# Mutations in an antibody Fv designed against YhbY

The target was the ribosome assembly RNA-binding protein YhbY from Gammaproteobacteria.

Target sequence: MNDRQKRHLRGLAHALKPVVMIGNKGLTDTVLAEIDTALAHHELIKVKLSGADKATKQVFLDKITHQHHAVLINIVGHTAILYRPADDPKIILPR

Starting Fv, with heavy and light chains each numbered sequentially: VH: EVTLKESGPALVKPTQTLTLTCTFSGFSVSSSSFRAGWIRQPPGKALEWLANIGSEDTKYYNPSLKNRLTISKDTSKNQVVLTMTNMDPVDTATYYCARLHRGTFIVWGQGTMVTVSS VL: DIQMTQSPSSLSASVGDRVTITCLASEDVYRGLAWYQQKPGKAPKLLIYAADTLQSGVPSRFSGSGSGTDYTLTISSLQPEDFATYYCQQGFYLDYTFGGGTKVEIK

Predicted structure:
Amino acid sequence: MNDRQKRHLRGLAHALKPVVMIGNKGLTDTVLAEIDTALAHHELIKVKLSGADKATKQVFLDKITHQHHAVLINIVGHTAILYRPADDPKIILPR
Amino acid sequence: EVTLKESGPALVKPTQTLTLTCTFSGFSVSSSSFRAGWIRQPPGKALEWLANIGSEDTKYYNPSLKNRLTISKDTSKNQVVLTMTNMDPVDTATYYCARLHRGTFIVWGQGTMVTVSS
Amino acid sequence: DIQMTQSPSSLSASVGDRVTITCLASEDVYRGLAWYQQKPGKAPKLLIYAADTLQSGVPSRFSGSGSGTDYTLTISSLQPEDFATYYCQQGFYLDYTFGGGTKVEIK
């Protein structure tokens, strides 16, 4: 994904609120399923990674992006921006 | 079981407009999960994606061909329709419709051969 | 546009051989990759989606792997019915690009 496309998605994400929270129990199967559902419905989501250190956040995000075929767009503090196009996409990336 | 069948002319003259239909059986084009596309294959050559249509009438076209292509649904006939203008002999190919799911073409029609010649 | 480069373009192998086909994307396609089998005179058939997930009804000798730009289809023990052309296809970006195909011939 090129820089223009990432910038476009960051702009769209600015007004979004987190739709999934990864709590003290970490990245459970229930949380993974919740993230998949949110990606399928919204395409572009924010996920809050409460309380995890930097290494743990990276492990969680690597698992999410690999398992759900999603792109990590940005991390701002404890919030990750994730993107996956739907089969009937609503977000059109610049080319 | 979901099946798709392409229909249309086998022979088209250069400059004419090609209209192809894809008839779905066992699945409604009105379904909220409905997504479909068209792919062509010139004889002995690779597959080329043409266009997709989604349940909310969202349409996507191959950028190299988008000025020549129109994709639509006919819900009364449970069909997807592809129109391609200004046909040329290089457009001679087998044309397939396919059901789209998660970015992949999960079920294909048998294909229909279209020859473009004078 | 995302370019998909398959290699080899053709190969000959014997029944029972392990066959490996590669697909190189011009940029990361985030495992939004499918593999299709096409026999002469027939429509393509989906084998693998999401890089490594086997479609229902496909024999377990077929497997997919890879991430980023590099993807592989493997046939662990080639059978006579596997004589076909194989295509990769990326479905992450909206141009749905196919590879050039790999023709598998049985010696």

All structures and effects on binding described here were computed, and none has been tested experimentally.

(1) Heavy T58F replaced a CDR-H2 threonine that hydrogen-bonded to target Asp88. The variant ranked about level with the parent and was not kept. The phenylalanine lay against target Asp88 and Pro89, while heavy Tyr60 lost its hold on Pro89, so the new packing may merely have offset the losses.

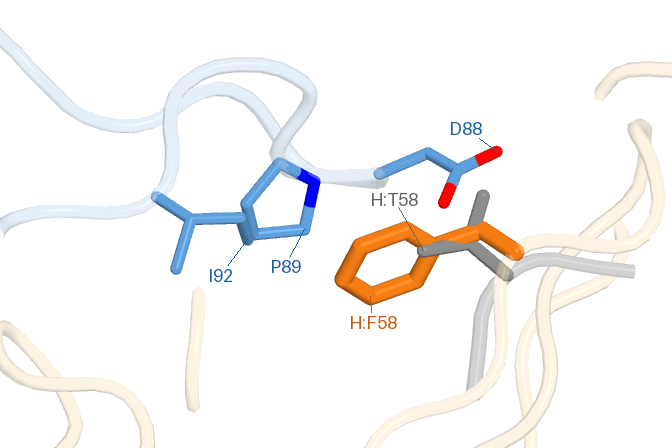
Heavy T58F beside target Asp88, Pro89 and Ile92, with the old side chain gray, the new one orange and target residues blue. Throughout, dashed lines are the polar contacts of just the one model drawn; the text counts only contacts that most of the models share.

(2) Heavy R35K changed a CDR-H1 arginine that rested against target Asp87. The variant was a poorer predicted binder and was dropped. Lysine kept both the contact and the positive charge, which suggests that arginine's longer reach or broad guanidinium group mattered here.

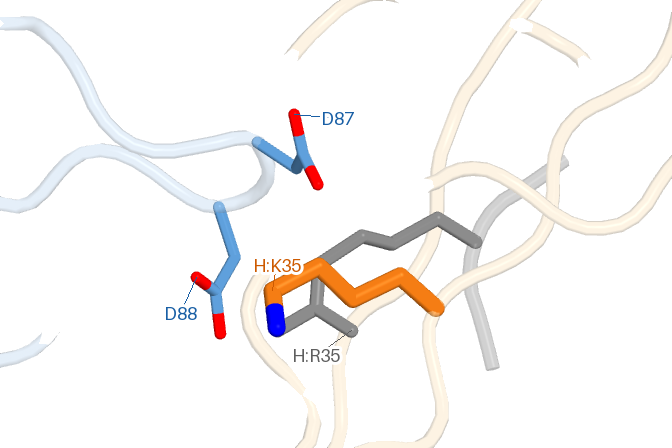
Heavy R35K with target Asp87 and Asp88.

(3) Heavy Y60S+H101E was combined with light R31K+L94T. Heavy Tyr60 had contacted target Pro89 and hydrogen-bonded to its backbone, and heavy His101 had grazed target Asp87. Light Arg31 and Leu94 had met target His66 and Pro89, respectively. The variant ranked far worse, and the parent stayed. No reliable binding mode emerged. Lost packing around Pro89 or a new carboxylate near Asp87 could have contributed.

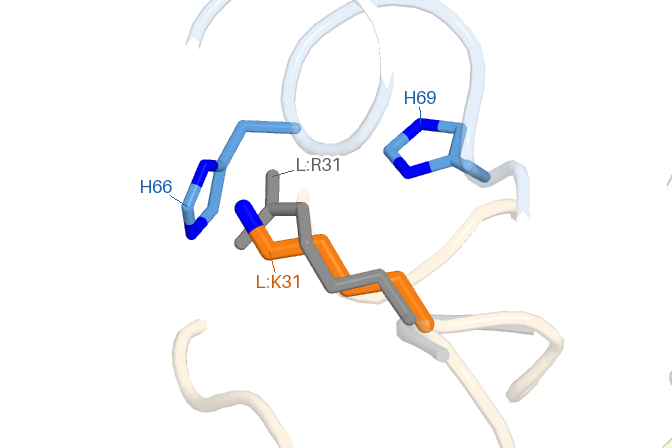
Light R31K with target His66 and His69.

(4) Heavy T58R+Y60E+H101N was joined by light F92K. The original heavy residues had touched target Asp88, Pro89 and, marginally, Asp87, while light Phe92 in CDR-L3 had nestled among target Met1, Val71, Tyr83 and Pro85. This variant came out far behind in the prediction and was discarded. Its placement was uncertain. Lysine would probably suit that largely nonpolar patch poorly, but its effect was not isolated.

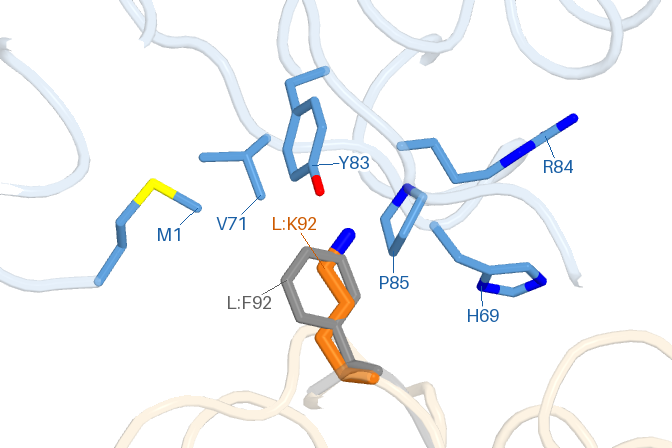
Light F92K, overlaid on the parent's pose, with target Met1, His69, Val71, Tyr83, Arg84 and Pro85.

(5) Heavy S33D altered a CDR-H1 serine with no persistent target contact. The mutation was expected to enhance affinity, and the variant became the parent. The aspartate made no lasting contact either. Heavy Arg35 gained a hydrogen bond to the backbone of target Asp87, while the backbones of heavy Arg102 and Gly103 lost theirs to that residue. The effect may have been indirect, as the contacts did not clearly explain it.

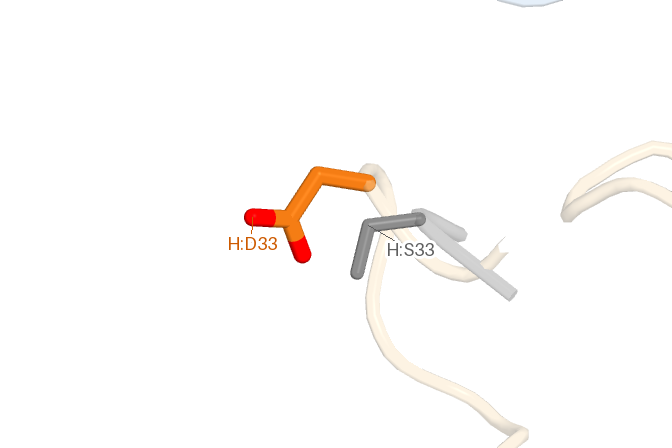
Heavy S33D, with no target residue near enough to be drawn.

(6) Heavy T58N+Y60T was paired with light R31K+L94D. Heavy Thr58 had skimmed target residues 88–90, and heavy Tyr60 had lain against target Pro89 and Ile92 while hydrogen-bonding to the proline's backbone. Light Arg31 and Leu94 had contacted target His66 and Pro89. The variant was far inferior by the score and was set aside. The complex could not be modeled with confidence, possibly because smaller, polar side chains left Pro89 uncovered.

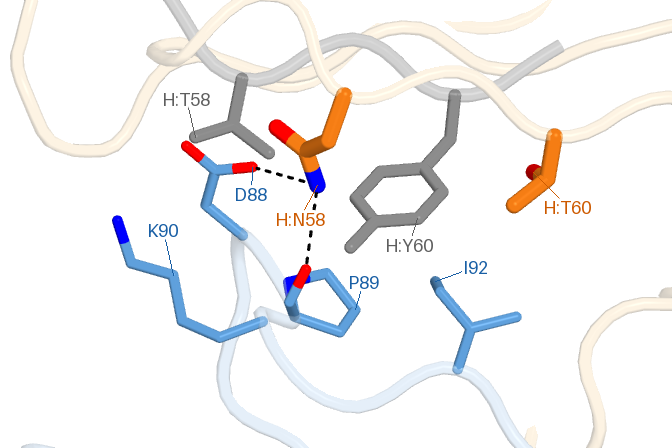
Heavy T58N+Y60T with target Asp88, Pro89, Lys90 and Ile92.

(7) Heavy Y60L+R102S was made together with light R31K+Y93D. Heavy Tyr60 and light Arg31 had the contacts just described. Heavy Arg102 had formed salt bridges with target Asp36 and Asp87, close to the like-charged target Arg84. Light Tyr93 had touched target Leu93 and hydrogen-bonded to the backbone of target Met1. A much poorer predicted binder resulted, and the parent was retained. No dependable pose was found. Losing the salt bridges may have hurt, but no single mutation could be blamed.

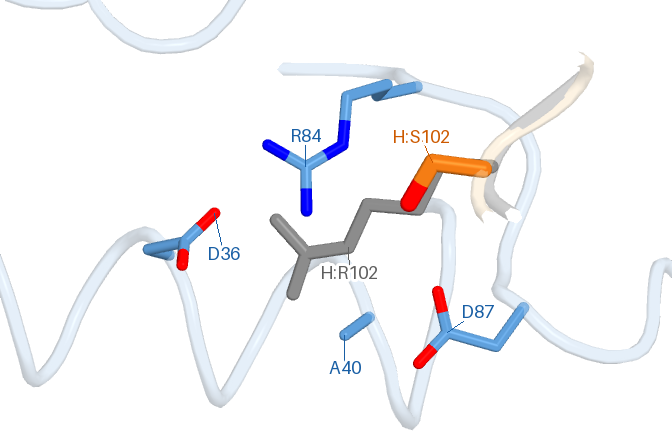
Heavy R102S, overlaid on the parent's pose, with target Asp36, Ala40, Arg84 and Asp87.

(8) Heavy G103R added a side chain at a CDR-H3 position that lacked stable target contact in the parent. The variant ranked better and was carried forward. The arginine lay against target Pro85 and hydrogen-bonded to the backbone of target Ala86, and heavy Pro63 now met target Arg95. Heavy Arg35 lost its bond to the target Asp87 backbone, and heavy Glu56 lost both a salt bridge to target Lys90 and an unfavorable approach to target Asp88. The long side chain probably helped by reaching surface that glycine could not.

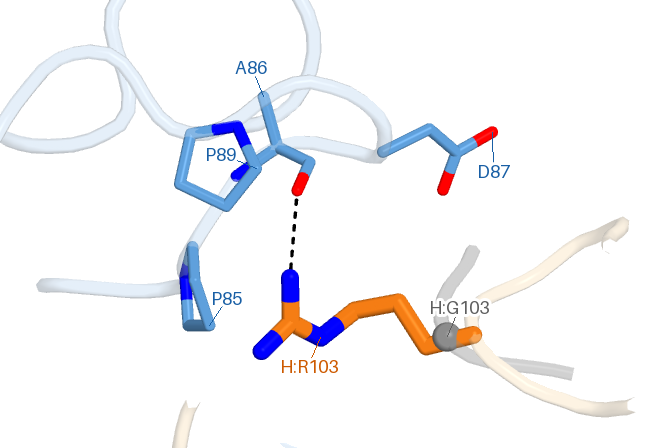
Heavy G103R with target Pro85, Ala86, Asp87 and Pro89.

(9) Heavy L100R replaced a CDR-H3 leucine that did not consistently reach the target. It came out ahead in the prediction, giving a new parent. The arginine formed a salt bridge with target Asp88 and a hydrogen bond to the backbone of target Asp87. Heavy Arg102 and Arg103 also gained hydrogen bonds to Asp87, although heavy Ser55 lost its bond to Asp88 and light Arg31 its contact with target His69. A positive charge facing the acidic loop was the likely benefit.

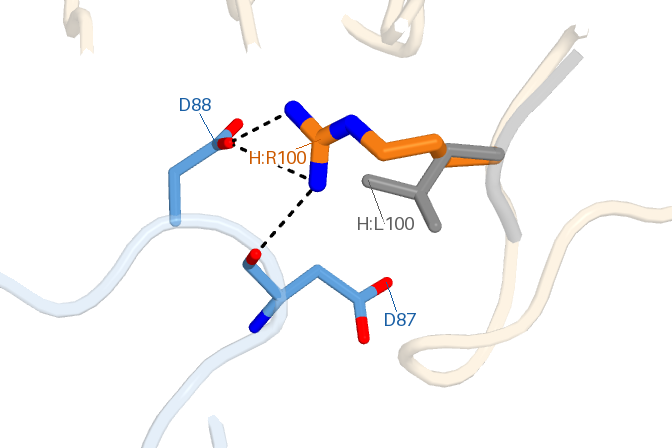
Heavy L100R with target Asp87 and Asp88.

(10) Heavy E56D accompanied light R31Y+G91Y+L94F. Light Arg31 had contacted target His66 and hydrogen-bonded to its backbone, and light Leu94 had touched target Pro89. Heavy Glu56 and light Gly91 had no regular partners. The variant was superior by the score, and all four mutations were kept. Light Tyr31 rested on target His66 and His69, while heavy Asp56 formed a salt bridge with target Lys90 despite lying near target Asp88. Light Tyr91 and Phe94 made no sustained target contact. Heavy Ser55 gained hydrogen bonds to Asp88, whereas target Asp87 lost a salt bridge with heavy Arg35 and bonds to the heavy Arg102 and Arg103 backbones. The aromatic packing and new ion pair were plausible contributors, but their effects could not be separated.

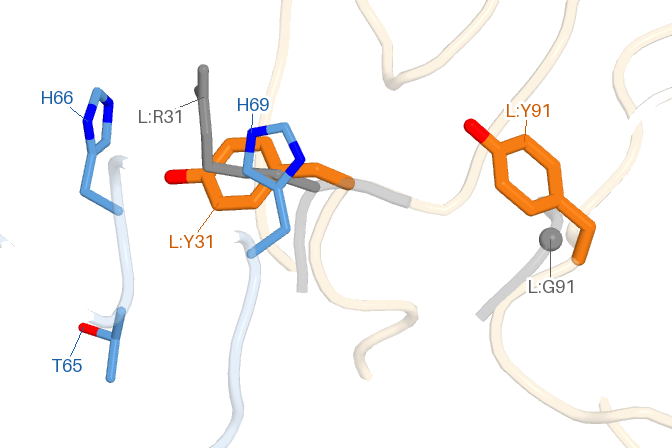
Light R31Y+G91Y with target Thr65, His66 and His69.

(11) Heavy R35Y+G54A+T58E+R100D removed the arginines that had contacted target Asp87 and formed salt bridges with target Asp88. Heavy Gly54 had brushed Asp88, and heavy Thr58 had hydrogen-bonded to target Lys90. The combination was expected to reduce affinity greatly and was rejected. No trustworthy pose was obtained. Trading positive for negative charge opposite the aspartates probably caused repulsion.

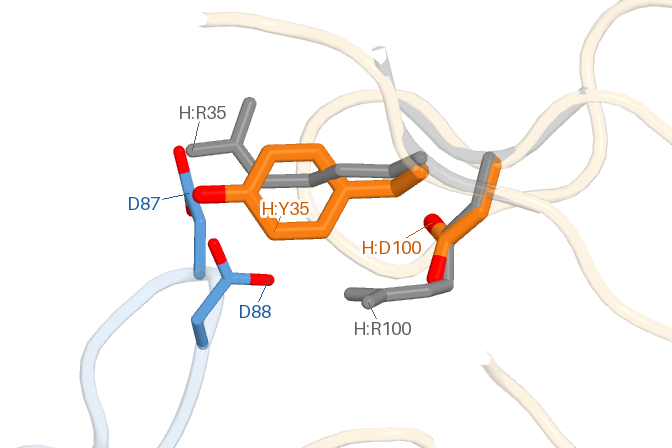
Heavy R35Y+R100D, overlaid on the parent's pose, with target Asp87 and Asp88.

(12) Light E27S changed a CDR-L1 glutamate in glancing contact with target Met1 and Asn2. Predicted binding was essentially unchanged, so the parent stood. Serine did not engage the target, consistent with a peripheral position that contributed little.

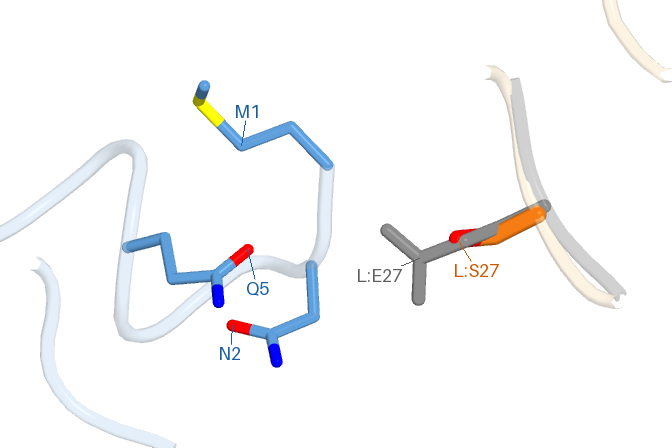
Light E27S with target Met1, Asn2 and Gln5.

(13) Light Y31I replaced the CDR-L1 tyrosine lying against target His66 and His69. The variant ranked worse and was not adopted. Isoleucine only grazed His69, suggesting that a branched aliphatic group covered the histidines less well than a flat ring.

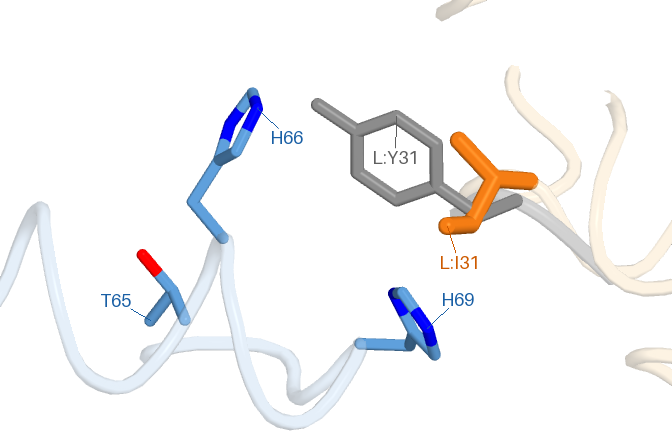
Light Y31I with target Thr65, His66 and His69.

(14) Heavy R35H exchanged the arginine that lay along target Asp87 and Asp88 and formed a salt bridge with the latter. The variant was inferior by the score, and arginine was retained. Histidine offered only a hydrogen bond to Asp88, which gained contact with heavy Thr58 but lost its interactions with heavy Ser55 and Tyr60. Being shorter and mostly neutral, histidine probably could not substitute for the guanidinium group.

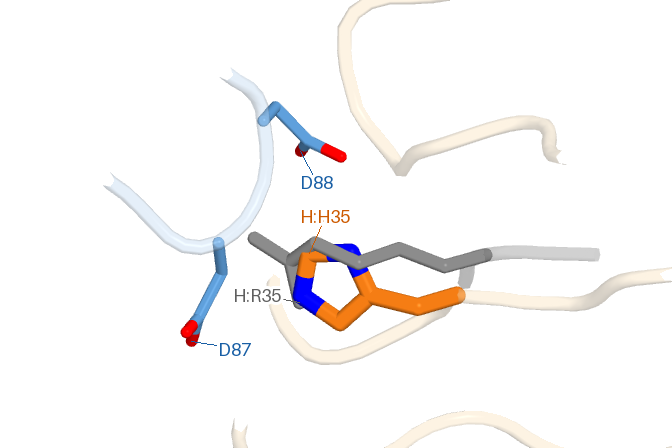
Heavy R35H with target Asp87 and Asp88.

(15) Light Y31F removed the hydroxyl from the tyrosine that covered target His66 and His69. The variant ranked on a par with the parent, which was kept. Phenylalanine preserved the packing on both histidines, implying that the ring mattered more than the hydroxyl.

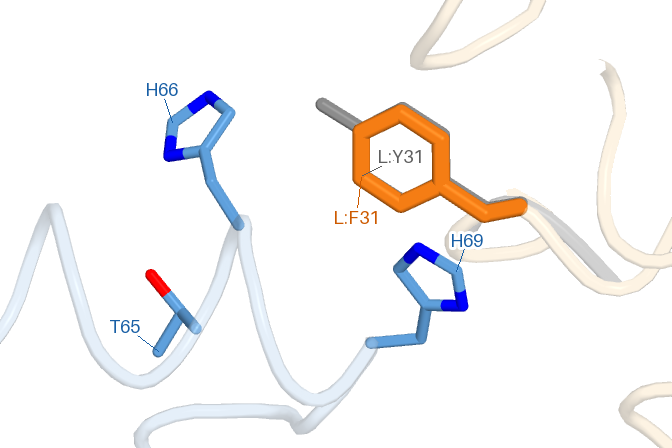
Light Y31F with target Thr65, His66 and His69.

The best design was variant 10, carrying heavy S33D+E56D+L100R+G103R and light R31Y+G91Y+L94F. It ranked far better than the starting Fv, and its interface was modeled with confidence.

Final sequence: VH: EVTLKESGPALVKPTQTLTLTCTFSGFSVSSSDFRAGWIRQPPGKALEWLANIGSDDTKYYNPSLKNRLTISKDTSKNQVVLTMTNMDPVDTATYYCARRHRRTFIVWGQGTMVTVSS VL: DIQMTQSPSSLSASVGDRVTITCLASEDVYYGLAWYQQKPGKAPKLLIYAADTLQSGVPSRFSGSGSGTDYTLTISSLQPEDFATYYCQQYFYFDYTFGGGTKVEIK

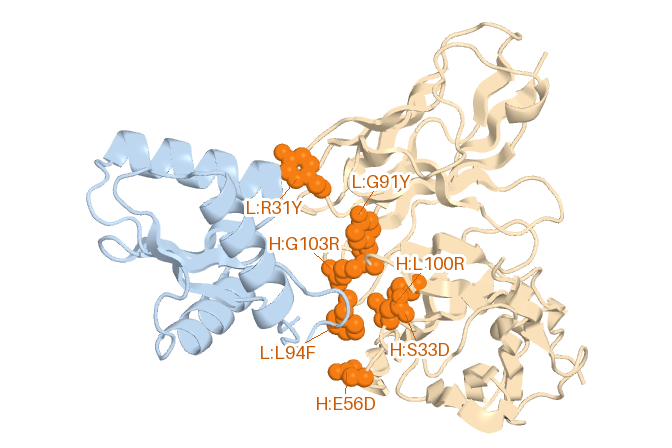
The final complex, with the target pale blue, the binder pale orange and side chains that differ from the start as orange spheres.

Overall, the predictions favored arginines around the acidic target loop from Pro85 to Asp88. Heavy Arg35 and Arg100 paired with target Asp88, and heavy Arg103 covered target Pro85 and Asp87 while bonding to the Ala86 backbone. In CDR-H2, heavy Ser55, Asp56 and Thr58 supplied polar partners for target Asp88 and Lys90, and heavy Tyr60 covered target Pro89, although it was never mutated alone. Heavy Asp33 was favored without direct contact.

On the light chain, the predictions favored aromatic side chains, with tyrosine or phenylalanine at position 31 against target His66 and His69. Light Tyr30 and Phe92 covered the patch around target Met1 and Val71, while light Tyr93 met target Leu93 and light Asp95 paired with target Arg95, though none was tested singly. The predictions disfavored lysine or histidine at heavy 35 and isoleucine at light 31. They also argued against combinations that stripped aromatic packing or placed acidic residues opposite the target's aspartates.